# Nanobody variants against a bacterial pyrimidine/purine nucleoside phosphorylase

Target, pyrimidine/purine nucleoside phosphorylase: MLKVNEYFDGNVKSIGFEQKGDKATVGVMEAGHYQFNTAAPERMTVVKGALTIQLADEDEWHTYEQGQSFDVAGHSSFKLEVKTPTAYLCEFLD

Starting nanobody, numbered sequentially along the chain: QLQLVETGGGLVKPGGSLRLSCVVSGFTVDSYYMAWVRQAPGKELEWVSSILGSLDLTYYEDSVKGRFTISTDNAKNTLYLQMSSLKPEDTAVYYCARSLSHHGTSTSEYDHWGQGTQVTVSS

The two are predicted to dock like this:
């Protein structure tokens, strides 16, 4: 049975699923500012909307729009600015 | 109203084992990243382990890998930490916590905490 995951007092929600052992979540973020941490590396893909992110080792912010992806290293963090509600896919790379 | 209640702490000799339990009410344990966090005397809070129960995603701080196992039982709405091969350095108050963030390794990102249970590893 599919389960809804919740973050940031319900401002971010996702549904997890698995295909042939590959784990992923599809989610939606409300507009806001967030900081996410990682243990394993992750690939984030913007499904609809845009994500503006700053990786831990960078001073620059980068905006990713619909269809674009970015990777986040394991044991890291990134800051995230979301200007409009945005749908995403998160793939766990291990 | 949300509650997290830890039990299972105690005094154990080096090399011993303990199982910590955290009974959760007010939310479904598998729907959030949940964490165990510890604080040794005079030290800062230290993240130990995290789980997203819905996907069985587990993460461990390097010093506890292979010795500690995090798990959930969604039917009992309970988070567990099975600790084995315990060392004096594992002596701490252990807290269960619910994460605000995606992974939840930063203690500033936890919105609800239990009251803690003491683990003492001493010969």
């Amino acid at each position: 049975m599919l389960k809804v995951n919740e973050y940031f007092d319900g401002n971010v929600k996702s549904i997890g699923f698995e295909q042939k052992g590959d784990k992923a979540t599809v989610g939606v973020m409300e507009a806001g500012h967030y900081q996410f941490n990682t243990a394993a590396p992750e690939r984030m893909t913007v499904v609809k909307g845009a994500l503006t992110i700053q990786l831990a080792d960078e001073d620059e912010w980068h905006t990713y729009e619909q269809g674009q992806s970015f990777d986040v290293a394991g044991h890291s963090s990134f800051k995230l600015e979301v200007k409009t509600p945005t749908a995403y896919l998160c793939e766990f790379l291990d | 109203q949300l509650q997290l209640v830890e039990t299972g702490g105690g005094l154990v000799k080096p090399g011993g084992s303990l199982r910590l339990s955290c009974v959760v009410s007010g939310f479904t344990v598998d729907s959030y990243y949940m964490a165990w966090v510890r604080q040794a005397p005079g030290k800062e809070l230290e993240w130990v382990s995290s789980i997203l129960g819905s996907l069985d995603l587990t993460y461990y701080e390097d010093s506890v890998k292979g010795r500690f196992t995090i798990s959930t039982d969604n039917a009992k709405n309970t988070l567990y930490l099975q600790m084995s091969s315990l060392k004096p350095e594992d002596t701490a108050v252990y807290y269960c916590a619910r994460s605000l963030s995606h992974h939840g390794t930063s203690t500033s990102e936890y919105d609800h905490w239990g009251q803690g249970t003491q683990v003492t590893v001493s010969s």

All structures and mutation effects described here were computed by a predictive model, and none was measured.

## CDR2 position 55 and CDR3 position 103

Trial 1 made L55I in CDR2, where the leucine lay against target G16 and F17 and its backbone hydrogen-bonded to target K23. The modelled interface improved, and I55 entered the parent sequence. Isoleucine kept the G16 and K23 contacts but lost F17, so the contacts alone did not explain the gain.

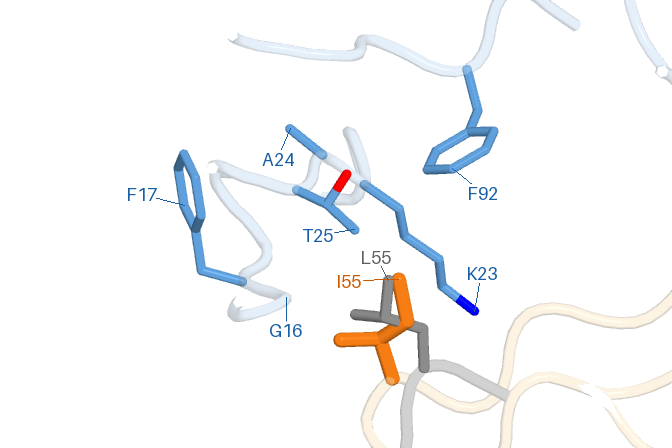
L55I near target G16, F17 and K23, with the old side chain gray, the new one orange and target residues blue. Each close-up shows one of several predicted models, with close polar atoms joined by dashes; a bond that most other predictions lack is treated as absent in the text.

Trial 2 introduced H103Q in CDR3, replacing a histidine that rested on target N37, T38 and A39. The mutation was predicted to be advantageous and was carried forward. Glutamine stayed against T38 and hydrogen-bonded to target E42 and the backbone of A39 and A40, while binder W47, S101 and H102 gained contacts. Its flexible amide probably reached polar partners that the ring could not.

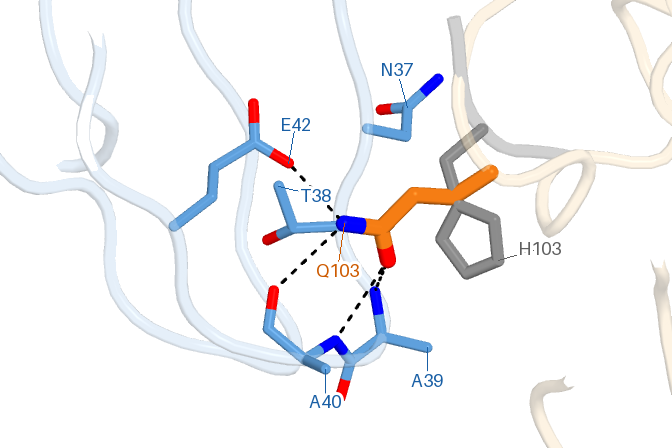
H103Q beside target N37 to A40 and E42.

Trial 3 combined S31L/Q103V/S106L. Binder S31 had hydrogen-bonded to the backbone of target V4 and E6, Q103 held its polar network, and S106 touched target N37. The predicted effect was negative. L31 met target K3 but lost the V4 bond, V103 touched only A39, and L106 hardly reached N37. Lost hydrogen bonds were a plausible cause, though no single mutation could be blamed.

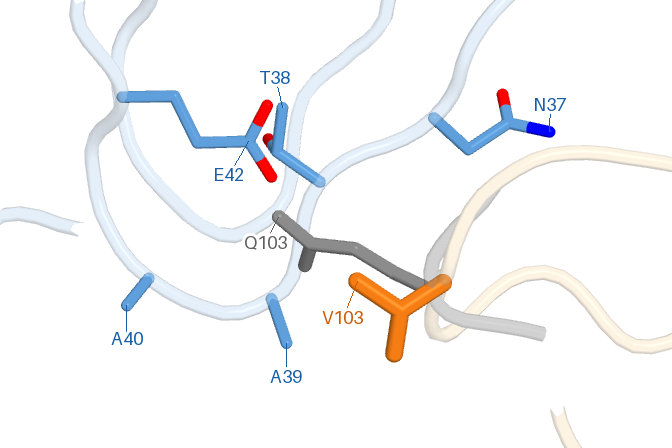
Q103V beside target T38, A39, A40 and E42.

## The contacts around target N37 and K23

Trial 4 tested E109S, at a CDR3 glutamate that hydrogen-bonded to target N37. It was predicted to be tolerated, with no clear gain, and the parent sequence kept E109. Serine only grazed N37, but binder S101 picked up a bond to it and binder Y59 reached target D94, perhaps compensating.

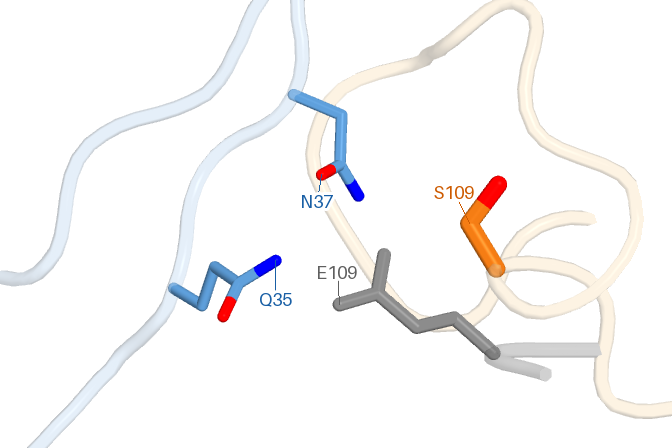
E109S with target Q35 and N37.

Trial 5 made D56E/Q103M. The backbone of D56 had bonded to target K23, and Q103 to target A39, A40 and E42. The modelled interface deteriorated. E56 preserved its bond, whereas M103 lay against A39 and made a backbone bond with target T38. Loss of the glutamine's network seemed the likelier cause, although it was not isolated.

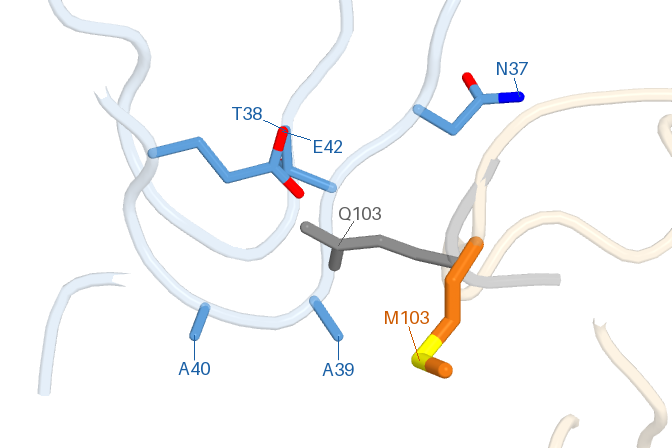
Q103M among target T38, A39, A40 and E42.

In trial 6, L57D replaced a CDR2 leucine that leaned on target K23 and F92. By the model, this variant was far less likely to bind, and it could not be placed reliably on the target. A short, charged carboxylate probably suited neither the phenyl ring nor the hydrocarbon stem of the lysine, despite the positive charge nearby.

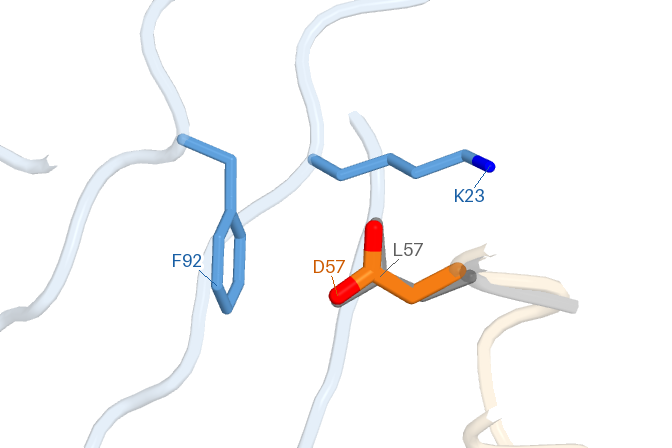
L57D with target K23 and F92.

## CDR1, CDR2 and the target's N-terminal segment

Trial 7 placed S31Y at the serine that bonded to the backbone of target V4 and E6. The mutation was predicted to be severely damaging, and no dependable binding geometry emerged. A small hydroxyl side chain can approach a backbone closely, and the much larger tyrosine probably could not do the same.

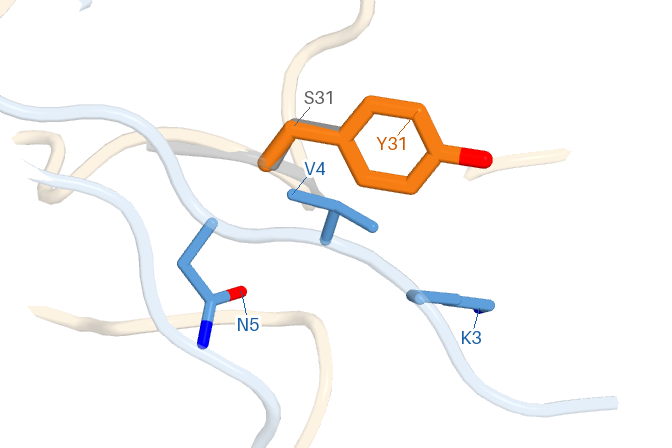
S31Y beside target K3, V4 and N5.

Trial 8, Y32F/Y59I, changed a tyrosine lying on target E6 and another covering target A39 and A40. The predicted effect was negative. F32 still touched E6, but I59 reached only A39, and binder T105 lost its own contact with that alanine. Thinner coverage of the target loop may have been responsible, though removal of the Y32 hydroxyl could also have mattered.

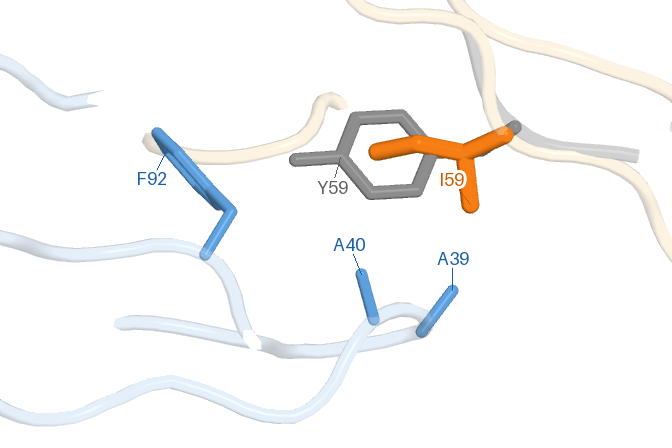
Y59I with target A39, A40 and F92.

Trial 9 made Y33F/E109D, where Y33 rested against target Y7 and E109 hydrogen-bonded to target N37. The modelled interface improved, and both mutations joined the parent sequence. F33 and D109 kept the same partners, so the contacts revealed neither the reason nor which mutation helped.

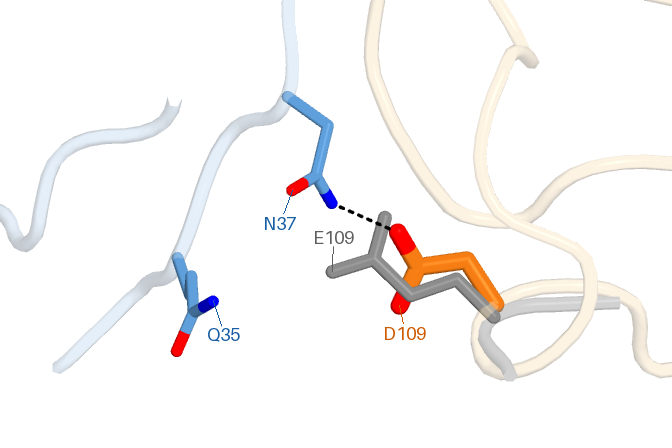
E109D with target Q35 and N37.

Trial 10 tested S54Q, at a CDR2 serine that touched target K3 and hydrogen-bonded to target N5. It was predicted to be damaging. Glutamine kept those contacts and added a bond to the backbone of target G16, but the salt bridge between binder D30 and K3 disappeared. The longer side chain may have crowded this corner despite touching more of it.

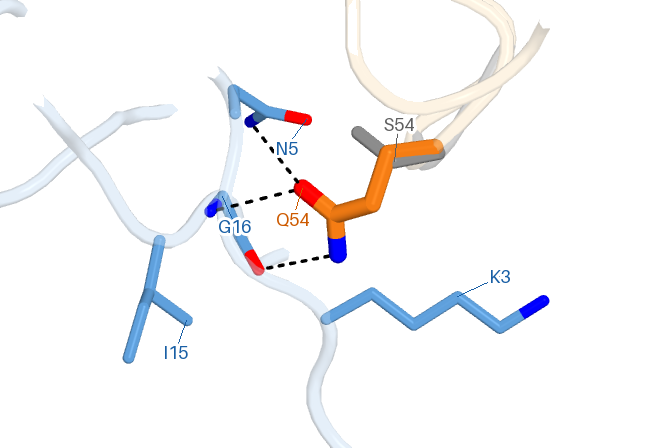
S54Q among target K3, N5, I15 and G16.

## Around the target's A39 loop and N5

Trial 11 introduced Y59R at the tyrosine covering target A39 and A40. The modelled interface deteriorated sharply. Arginine still touched both alanines and formed a salt bridge with target D94, yet binder W47 lost A39 and binder S106 lost target N37. The ion pair probably did not repay the cost of putting a charge where an aromatic ring had covered methyl groups.

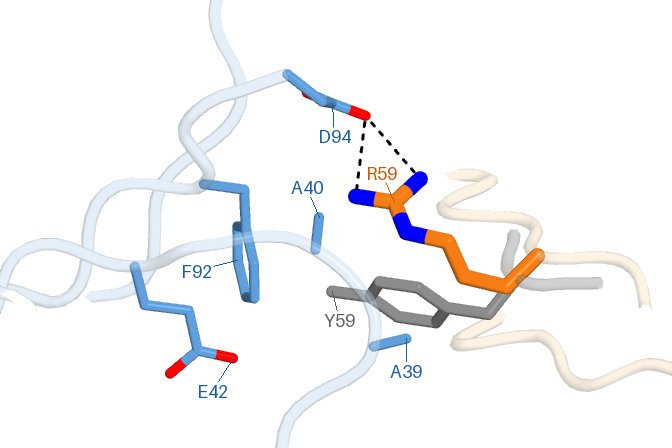
Y59R near target A39, A40 and D94.

Trial 12 combined L52Y/Q103H/T105S. In the parent sequence, L52 lay against target N5, Q103 bonded to the target loop and E42, and T105 touched target A39. The predicted effect was strongly negative. The model gave no trustworthy complex, leaving no new contacts from which to apportion the damage.

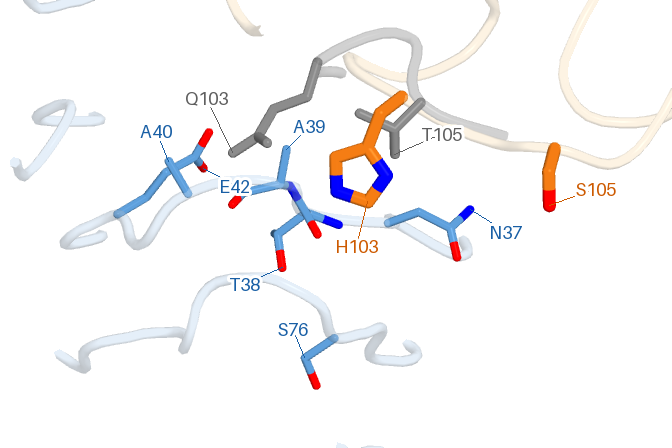
Q103H and T105S near target N37 to A40 and E42, with the variant laid onto the earlier design's pose.

Trial 13 made L52Y/Q103H, altering the same contacts with target N5 and the loop while retaining T105. This variant was also far less likely to bind, by the model, and its placement was again uncertain. T105S was therefore not needed for the loss. Since H103 had been compatible with a modelled complex in the starting design, suspicion fell on the bulk of Y52, which was never tested alone.

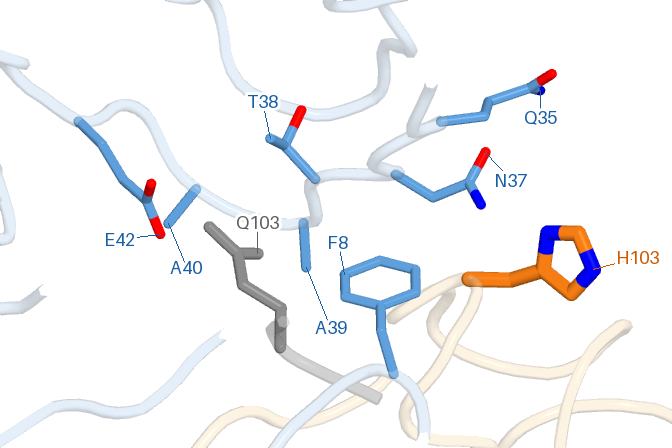
Q103H near target N37 to A40 and E42, with the variant superimposed on the earlier design's pose.

## CDR3 and the target's aromatic patch

Trial 14 made H102F/T105V/D109N. H102 had touched target Y7, E42 and F92 and hydrogen-bonded to E42, T105 lay on target A39, and D109 bonded to target N37. The combination was predicted to be advantageous and became the parent sequence. F102 settled among target Y7, V12, M29, F36 and Y88, V105 spread across N37, T38 and A39, and N109 made only glancing contact. Better burial of nonpolar surface probably outweighed the lost hydrogen bonds, but the credit belonged to the set.

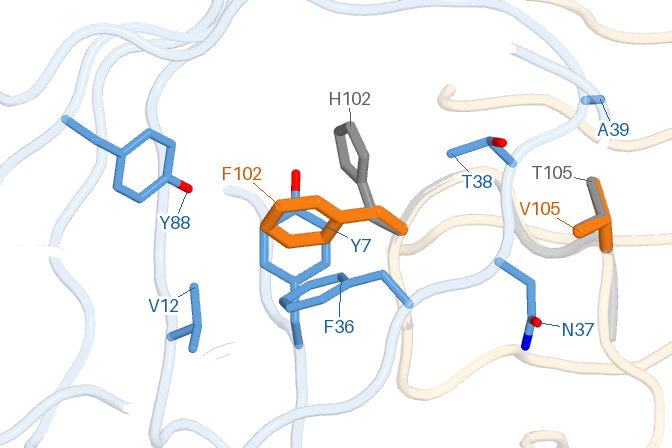
H102F and T105V with target Y7, V12, F36 to A39 and Y88.

## CDR1 beside target K3

Trial 15 applied S31Y to the updated parent sequence, whose serine still bonded to the backbone of target V4 and E6. The modelled interface deteriorated, though less steeply than in trial 7. Tyrosine touched target K3 and kept the E6 backbone bond, but lost the V4 bond as leucine had. The revised binder may have cushioned the change without removing the preference for serine.

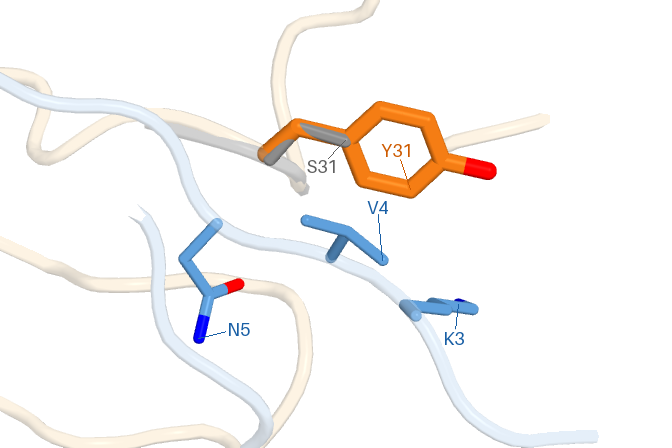
S31Y alongside target K3, V4 and N5.

In trial 16, D30Y replaced the aspartate that formed a salt bridge with target K3. The predicted effect was neutral, and D30 was retained. Tyrosine lay against the lysine instead, suggesting that this ion pair was replaceable and that its loss did not by itself explain trial 10.

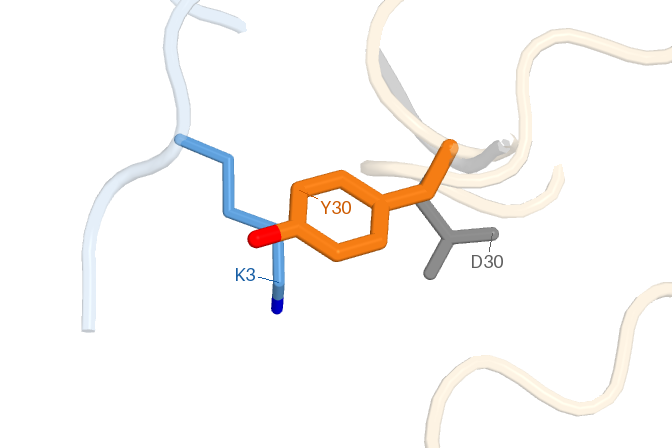
D30Y with target K3.

## CDR3 position 102 and CDR2 positions 56 and 57

Trial 17, F102Y, added a hydroxyl to the ring seated among target Y7, V12, M29, F36 and Y88. It was predicted to be severely damaging. Tyrosine hydrogen-bonded to target E42 and touched F92, but left V12, M29 and Y88. The hydroxyl was probably costly to bury and drew the ring away from the nonpolar patch.

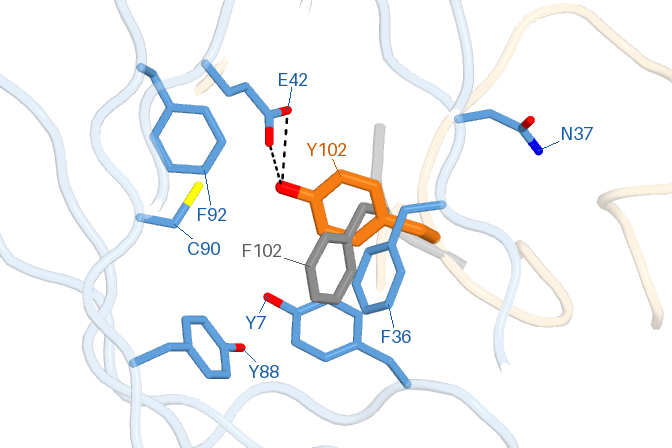
F102Y among target Y7, F36, E42, Y88 and F92.

Trial 18 made L57T/F102W, changing the leucine on target F92 and the phenylalanine in that same patch. By the model, the variant was less likely to bind. T57 still touched F92, while W102 reached target M44 and C90 and bonded to E42, giving up Y7 and V12. Either a poorer fit of the larger ring or the smaller nonpolar surface of threonine could have accounted for this.

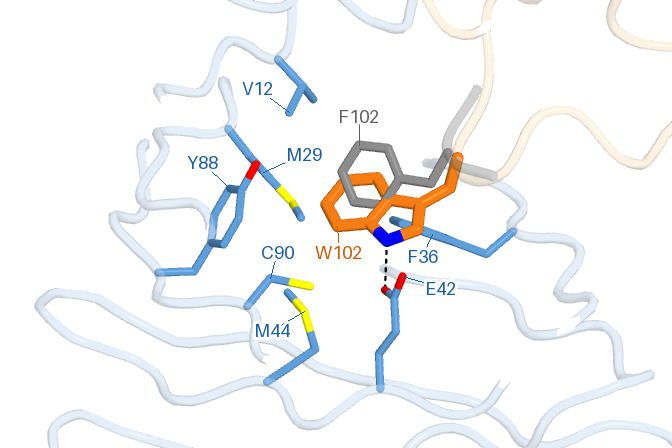
F102W among target M29, F36, E42, M44, Y88 and C90.

Trial 19 tested D56Y, at the residue whose backbone bonded to target K23. It was predicted to be tolerated but brought no clear benefit, so D56 stayed. Tyrosine preserved the bond, as glutamate had, consistent with a contact that depended little on the side chain.

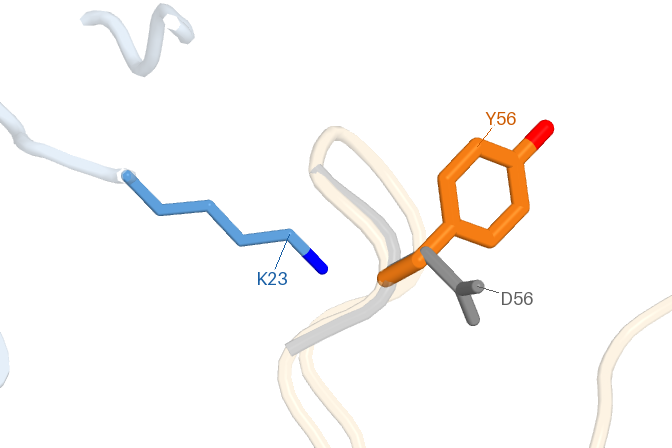
D56Y with target K23.

## The whole interface

The best design came from trial 14 and carried Y33F/L55I/H102F/Q103 (from H103Q), along with T105V/E109N. Its complex was modelled with confidence, and it was predicted to be far more likely to bind than the starting nanobody.

Final sequence: QLQLVETGGGLVKPGGSLRLSCVVSGFTVDSYFMAWVRQAPGKELEWVSSILGSIDLTYYEDSVKGRFTISTDNAKNTLYLQMSSLKPEDTAVYYCARSLSFQGVSTSNYDHWGQGTQVTVSS

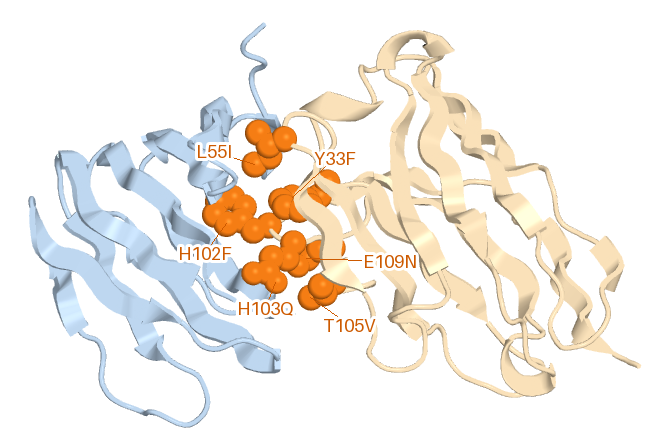
The final complex, with the target pale blue, the binder pale orange and side chains that differ from the start as orange spheres.

In CDR3, the predictions favored phenylalanine at 102, against target Y7, V12, M29, F36 and Y88, and glutamine at 103, bonding to target E42 and the A39 and A40 backbone. Along the target's N-terminal segment they favored small serines at binder positions 31 and 54. Elsewhere they preferred isoleucine at 55 against target G16, leucine at 57 against target F92, and tyrosine at 59 over the loop alanines. Binder F33 and V105 were supported only in combination with other mutations, while positions 30, 56 and 109 accepted quite different side chains.

The predictions argued against aspartate at 57, arginine at 59, tyrosine at 102, and added bulk at 31, 54 and probably 52. A new hydrogen bond or salt bridge did not ensure a better modelled interface, particularly when it displaced existing nonpolar contacts.